Designing a minibinder for a DUF559 domain-containing protein

The target is a DUF559 domain-containing protein, with this sequence: MIQRHSPEEALVVLESAVNLELIAPADARALINAAPVRKRRALEHFQLGAQSGSETRLRLFFQQRRVKVKSQAFIPGVGRVDMLVGRSWIVEADSHAHHSAGFNIEVDRDRDLNAWELGYERTRFTYQQIWWSWERTQQALLAGLASKRHLRPPKPRAA

The starting minibinder is: SEANPDELSDEQLLRIFRRFGRLLKHLKRIAEKRGFSEEQEDEMFEIALVVLEFALRKAVAKAREERAAQ

All structures and binding outcomes here come from computation rather than measurement.

Is there any binding benefit from editing the binder's Arg19 to His in helix 1 and Val51 to Met in helix 2, neither of which has reliable contacts in the starting design? None. The pair is a predicted liability. The variant cannot be placed on the target with confidence either, so contacts offer no explanation, and the starting design remains the running best.

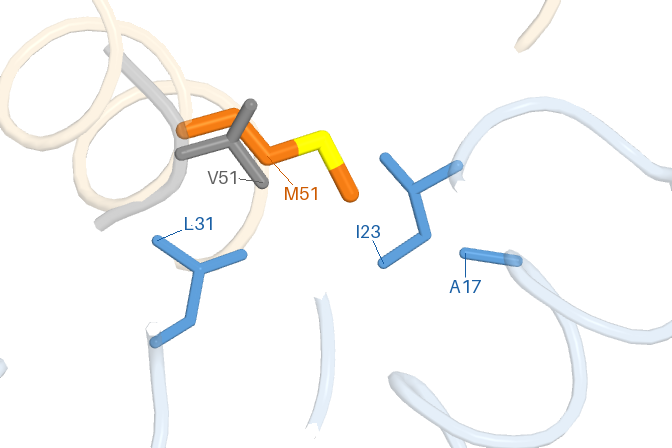
Val51 to Met is shown near target Ala17, Ile23 and Leu31, with the old side chain gray, the new one orange and the target's residues blue. The close-ups each come from a single predicted structure, whose polar contacts are dashed; only those that persist from model to model count as bonds in the text.

Is a design with Asp10 to Glu and Arg19 to His, both in helix 1 of the still unplaced binder, better, worse or the same as the running best? Worse, by prediction, and again without a dependable pose. The losses so far share Arg19 to His, which makes it a suspect, although neither design isolates it.

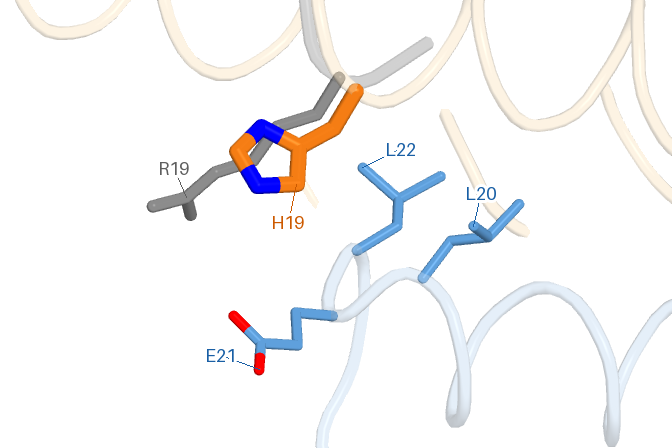
Arg19 to His is shown beside target Leu20, Glu21 and Leu22.

Does Glu41 to Gln, which removes a negative charge from a binder helix 2 position with no established partner, undermine the running best? No, it keeps pace in the prediction. The pose stays uncertain, and this charge seems to matter little here. The edit is not carried forward.

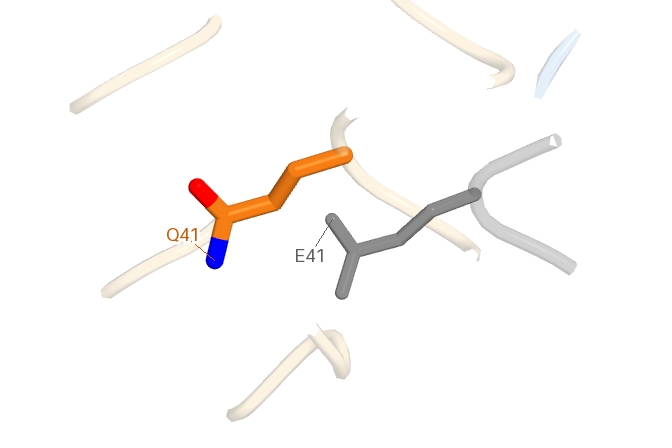
Glu41 to Gln is shown with no target residue near enough to draw.

Do Pro5 to Arg in the binder's opening loop and Leu27 to Pro in helix 1, both without known contacts, weaken or strengthen binding? They weaken predicted binding and are dropped. No trustworthy pose emerges. Proline lacks the backbone hydrogen bond donor that a helix needs, so it may disturb helix 1, but the arginine could also contribute.

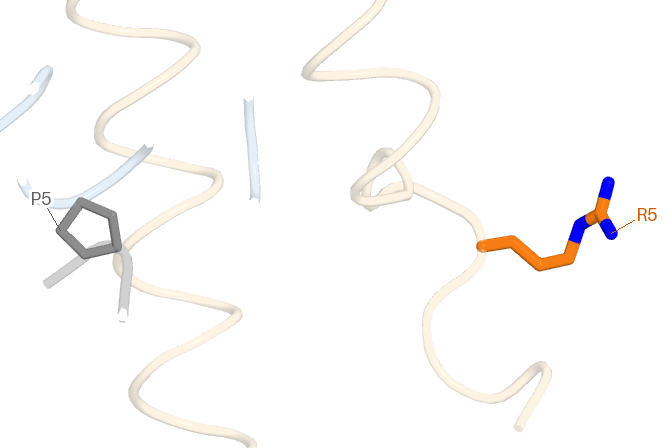
Pro5 to Arg is shown with no target residue in drawing range.

What consequence do Leu23 to Phe in helix 1 and Val50 to Glu in helix 2 have for a binder whose contacts are still undefined? Predicted binding becomes weaker, and the starting design stays. One edit adds bulk and the other swaps a hydrophobic group for a charge, but without a reliable pose the cause is open.

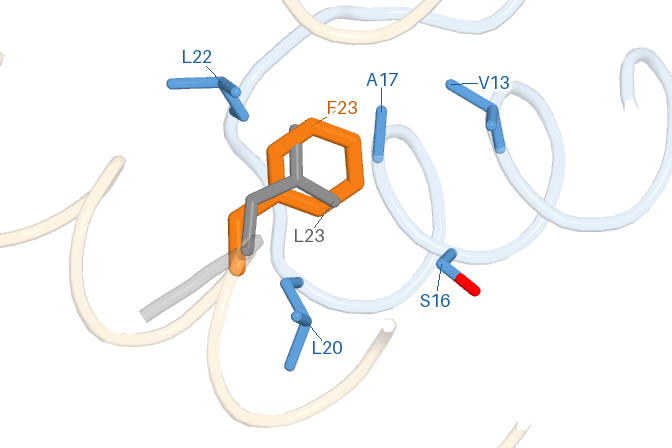
Leu23 to Phe is shown among target Val13, Ser16, Ala17, Leu20 and Leu22.

Is there any binding benefit from Gly21 to Asp, at a binder helix 1 position with no assigned contacts? Yes, a predicted benefit. The binder now takes a defined pose, in which Asp21 forms a salt bridge with target Arg57. The charge pair probably helps fix the helix in place, and replacing flexible glycine may also steady it. This design becomes the running best.

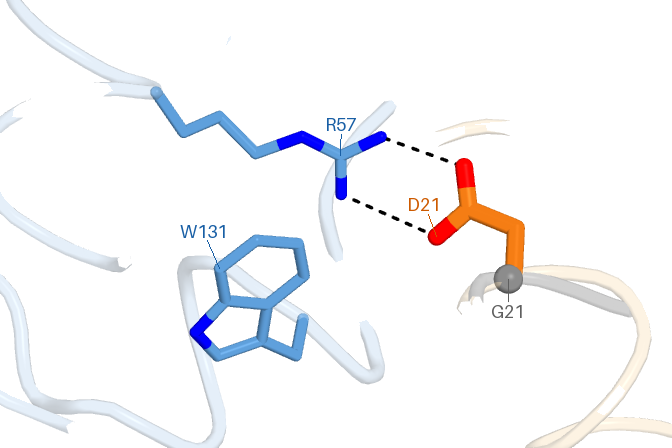
Gly21 to Asp is shown with target Arg57 and Trp131.

Binder Phe17, in helix 1, rests against target Thr56, Arg57, Leu60 and Trp131. Is the Phe17 to Leu variant better, worse or the same as the running best? It is predicted to be worse, and its placement becomes uncertain. Leucine is hydrophobic too, so the site seems to need the size or flat face of the ring. Phe17 stays.

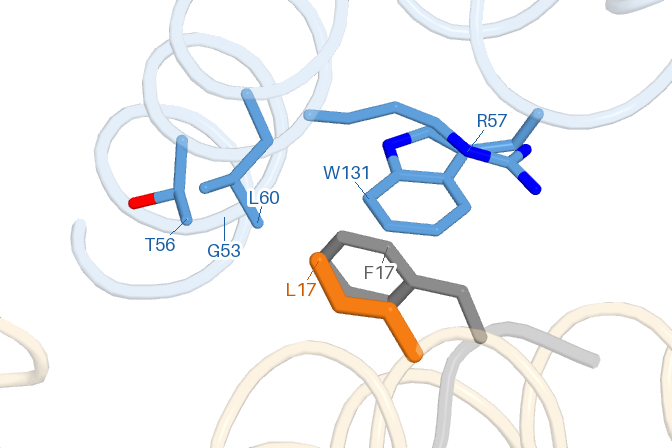
Phe17 to Leu is shown with target Gly53, Thr56, Arg57, Leu60 and Trp131.

The binder's loop residue Pro5 touches target Thr56, while its Asp42 in helix 2 has no lasting target contact. Do Pro5 to Ile and Asp42 to Asn undermine what the running best does well? Yes, they undermine its predicted binding and are set aside. The pose is no longer dependable, and the contacts do not reveal which edit is responsible.

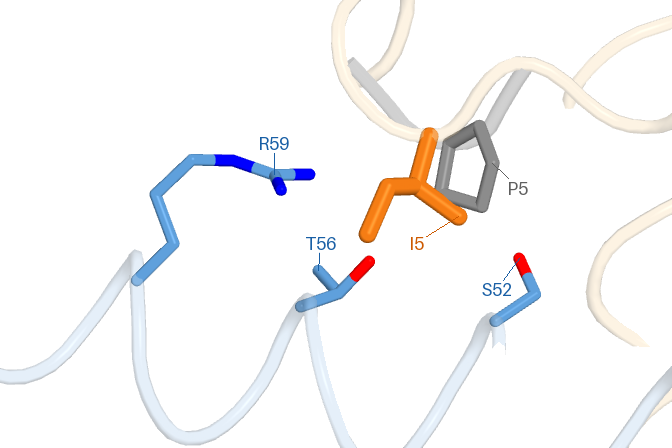
Pro5 to Ile is shown near target Ser52, Thr56 and Arg59.

Binder Phe54, in helix 2, lies against target Asp27 and Leu31, and binder Pro5 still meets target Thr56. Does pairing Pro5 to Ile with Phe54 to Val weaken or strengthen binding? It strengthens predicted binding, and both edits enter the running best. Ile5 touches target Ser52 as well as Thr56, and Val54 adds target Ile23 to the old partners.

Elsewhere, binder Leu14 reaches target Gln64, and binder His26 and Lys28 gain hydrogen bonds to target Ser16 and the Trp132 backbone, respectively. Some contacts go, including a salt bridge from binder Asp6 to target Arg59. The smaller valine may let the binder settle differently. Since Ile5 also appears in a losing design, Val54 is the tempting explanation, but neither edit is tested alone.

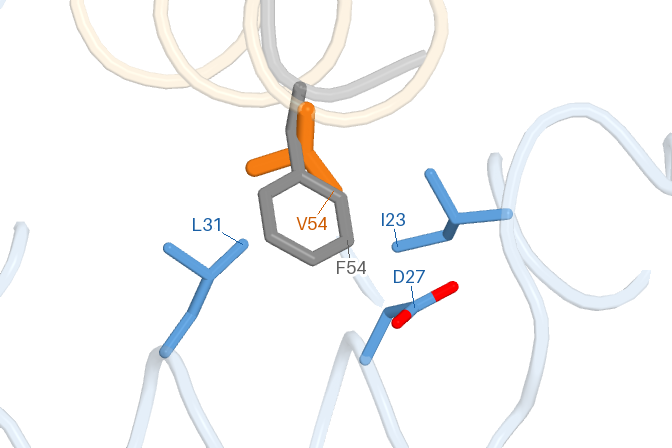
Phe54 to Val is shown with target Ile23, Asp27 and Leu31.

In binder helix 1, Phe17 sits among target Thr56, Arg57, Leu60 and Trp131, while Arg22 only grazes target Leu20. What consequence do Phe17 to Ala and Arg22 to His have for binding? Predicted binding becomes far weaker, with no reliable pose, and neither edit is kept. Loss of the ring is the likely cause, given the leucine result at position 17, though His22 may share the blame.

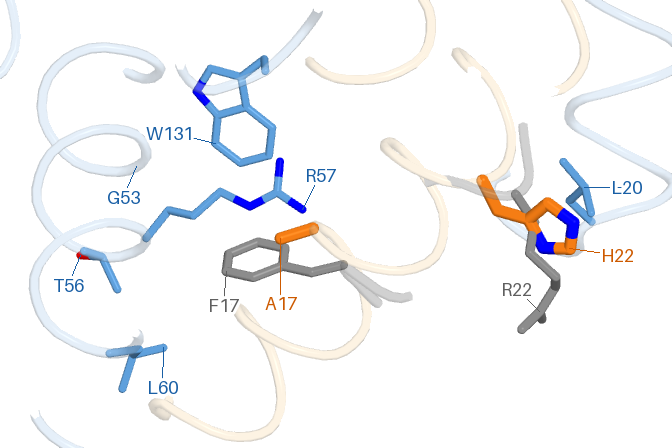
Phe17 to Ala and Arg22 to His are shown with target Leu20, Thr56, Arg57, Leu60 and Trp131.

Binder Leu23, in helix 1, contacts target Ser16, Ala17 and Leu20. Is there any binding benefit from Leu23 to Phe on its own? None. It is a predicted liability, so leucine stays. The ring keeps those partners and adds target Val13 and Leu22, but binder Phe20 loses target Leu22, and binder His26 trades its hydrogen bond to target Ser16 for contact with Leu20. The extra bulk seems to gain its contacts at its neighbors' expense.

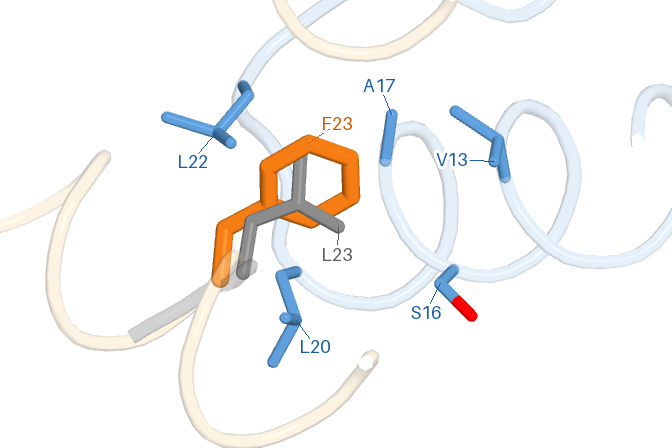
Leu23 to Phe is shown against target Val13, Ser16, Ala17, Leu20 and Leu22.

Binder Phe45, in helix 2, nestles among target Tyr127, Gln128, Trp131 and Trp132. Is the Phe45 to Tyr variant better, worse or the same as the running best? Far worse, by prediction, and it can no longer be placed confidently. Tyrosine adds only a hydroxyl, which suggests that this largely aromatic site lacks either room or a hydrogen bond partner for it. Phe45 is retained.

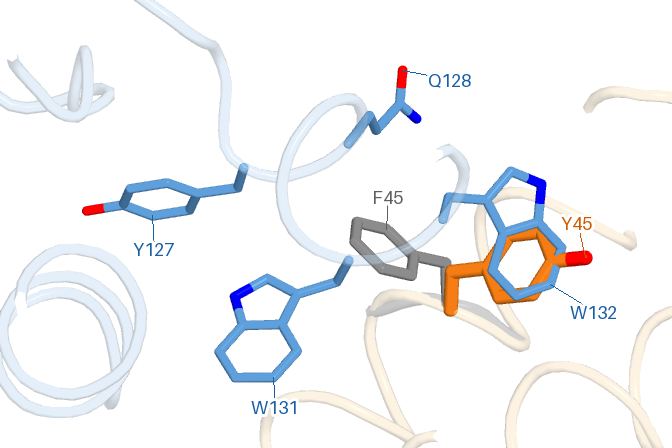
Phe45 to Tyr is shown with target Tyr127, Gln128, Trp131 and Trp132.

In binder helix 2, Glu46 touches target Leu43, and Val50 touches target Leu31 and Leu43. Do Glu46 to Phe and Val50 to Leu undermine the running best? No, they build on its predicted binding, and both are carried forward. The binder's new Phe46 has no consistent target contact, Leu50 lies against target Arg38, and binder Ile47 gains target Leu14. Removing a charge beside a hydrophobic patch may help, as may leucine's greater preference for helices, but the contacts do not clearly explain the gain.

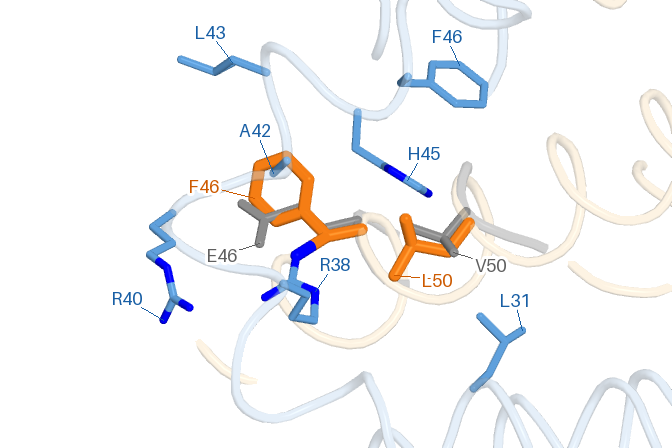
Val50 to Leu and Glu46 to Phe are shown with target residues including Leu31, Arg38, Ala42 and Leu43.

In binder helix 1, Leu14 meets target Leu60 and Gln64, and Asp21 holds the salt bridge to target Arg57. Do Leu14 to Phe and Asp21 to Asn weaken or strengthen binding? They greatly weaken predicted binding and are discarded. Phe14 now contacts target Arg57, Leu60 and Trp131, while Asn21 hydrogen bonds to target Tyr127 and Trp132. The salt bridge is gone and other helix 1 contacts rearrange, suggesting a shifted helix. The lost charge, the larger ring or both could be responsible.

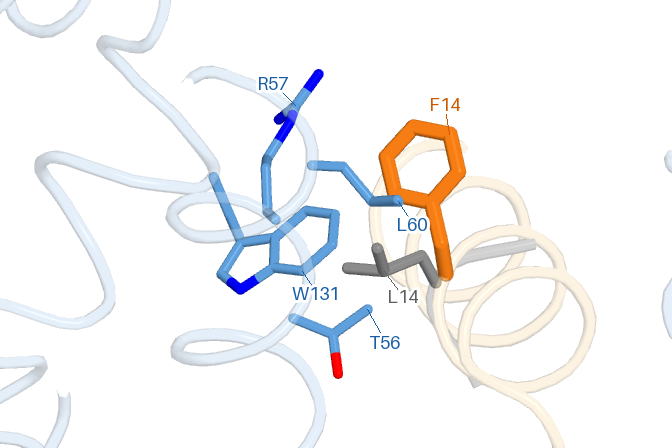
Leu14 to Phe is shown with target Thr56, Arg57, Leu60 and Trp131.

Binder Leu14 contacts target Leu60 and Gln64, and His26, further along helix 1, now only brushes target Ser16. What consequence do Leu14 to Ile and His26 to Glu have for binding? Predicted binding becomes stronger, making this the running best. Ile14 keeps only target Gln64, Glu26 still just skims target Ser16, and binder Leu50 gains target Leu43. These small changes leave the improvement largely unexplained, and neither edit can take the credit alone.

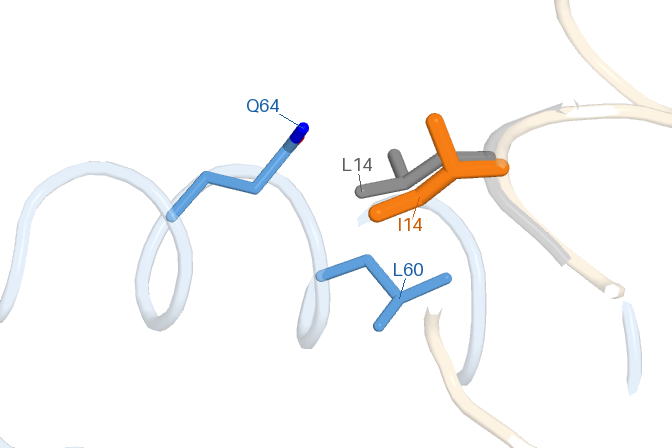
Leu14 to Ile is shown beside target Leu60 and Gln64.

Binder Glu26 in helix 1 makes glancing contact with target Ser16, and binder Leu49 in helix 2 leans on target Tyr127 and Trp131. Is there any binding benefit from Glu26 to Arg with Leu49 to Phe? None. The pair is a large predicted liability and is not kept. Arg26 hydrogen bonds to target Asn19 and touches Leu20, while Phe49 contacts target Phe46 and Tyr127 but leaves Trp131. Binder Leu24 picks up that tryptophan, but binder Leu52 loses it, Leu50 loses target Leu43, and Lys28 loses its hydrogen bond to target Trp132. The ring may crowd the aromatic patch, although the charge reversal could also matter.

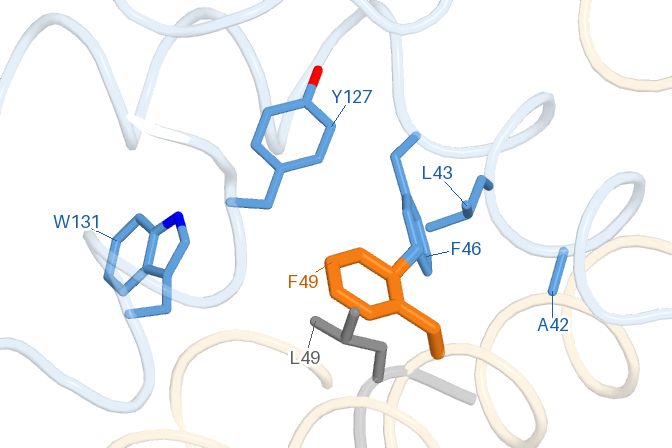
Leu49 to Phe is shown with target Ala42, Leu43, Phe46, Tyr127 and Trp131.

The best design overall carries Pro5 to Ile, Leu14 to Ile, Gly21 to Asp, His26 to Glu, Glu46 to Phe, Val50 to Leu and Phe54 to Val. It is predicted to bind far better than the starting design, through a confidently modelled interface.

Its sequence is: SEANIDELSDEQLIRIFRRFDRLLKELKRIAEKRGFSEEQEDEMFFIALLVLEVALRKAVAKAREERAAQ

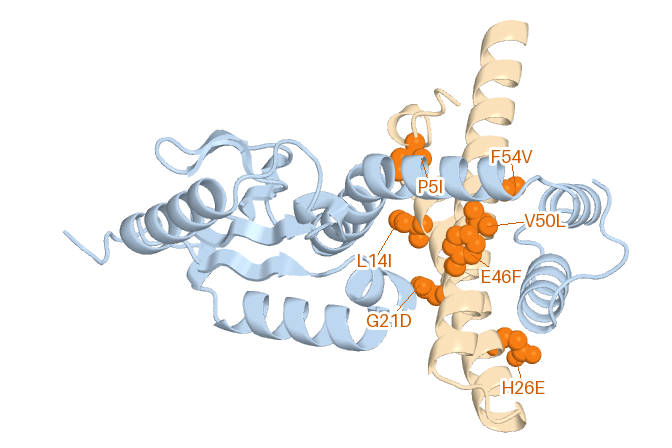
The whole final complex is shown with the target pale blue, the binder pale orange and the side chains that differ from the start as orange spheres.

What does this target want from a binder? On helix 1, the predictions favor a negatively charged Asp21 facing target Arg57, an aromatic Phe17 against target Thr56, Arg57, Leu60 and Trp131, and a moderately sized Leu23 against target Ser16, Ala17 and Leu20. On helix 2, they favor the nonpolar ring of Phe45 beside target Trp131 and Trp132. Each of these preferences is supported by an edit made alone.

Paired edits give less certain support for aliphatic side chains at binder positions 5, 14, 49, 50 and 54, and for Glu26 and Phe46. In the final model, binder Phe46 and Leu50 both touch target Leu43, and Val54 meets target Ile23, Asp27 and Leu31. Binder Asp10, Arg34 and Lys58 also form salt bridges with target Arg59, Glu8 and Asp27, respectively, though no design isolates their value.

The predictions argue against shrinking the binder's Phe17, adding a hydroxyl to Phe45 or enlarging Leu23 to a ring. More tentatively, they disfavor neutralizing Asp21, placing phenylalanine at binder position 14 or 49, putting arginine at 26, and introducing proline into helix 1.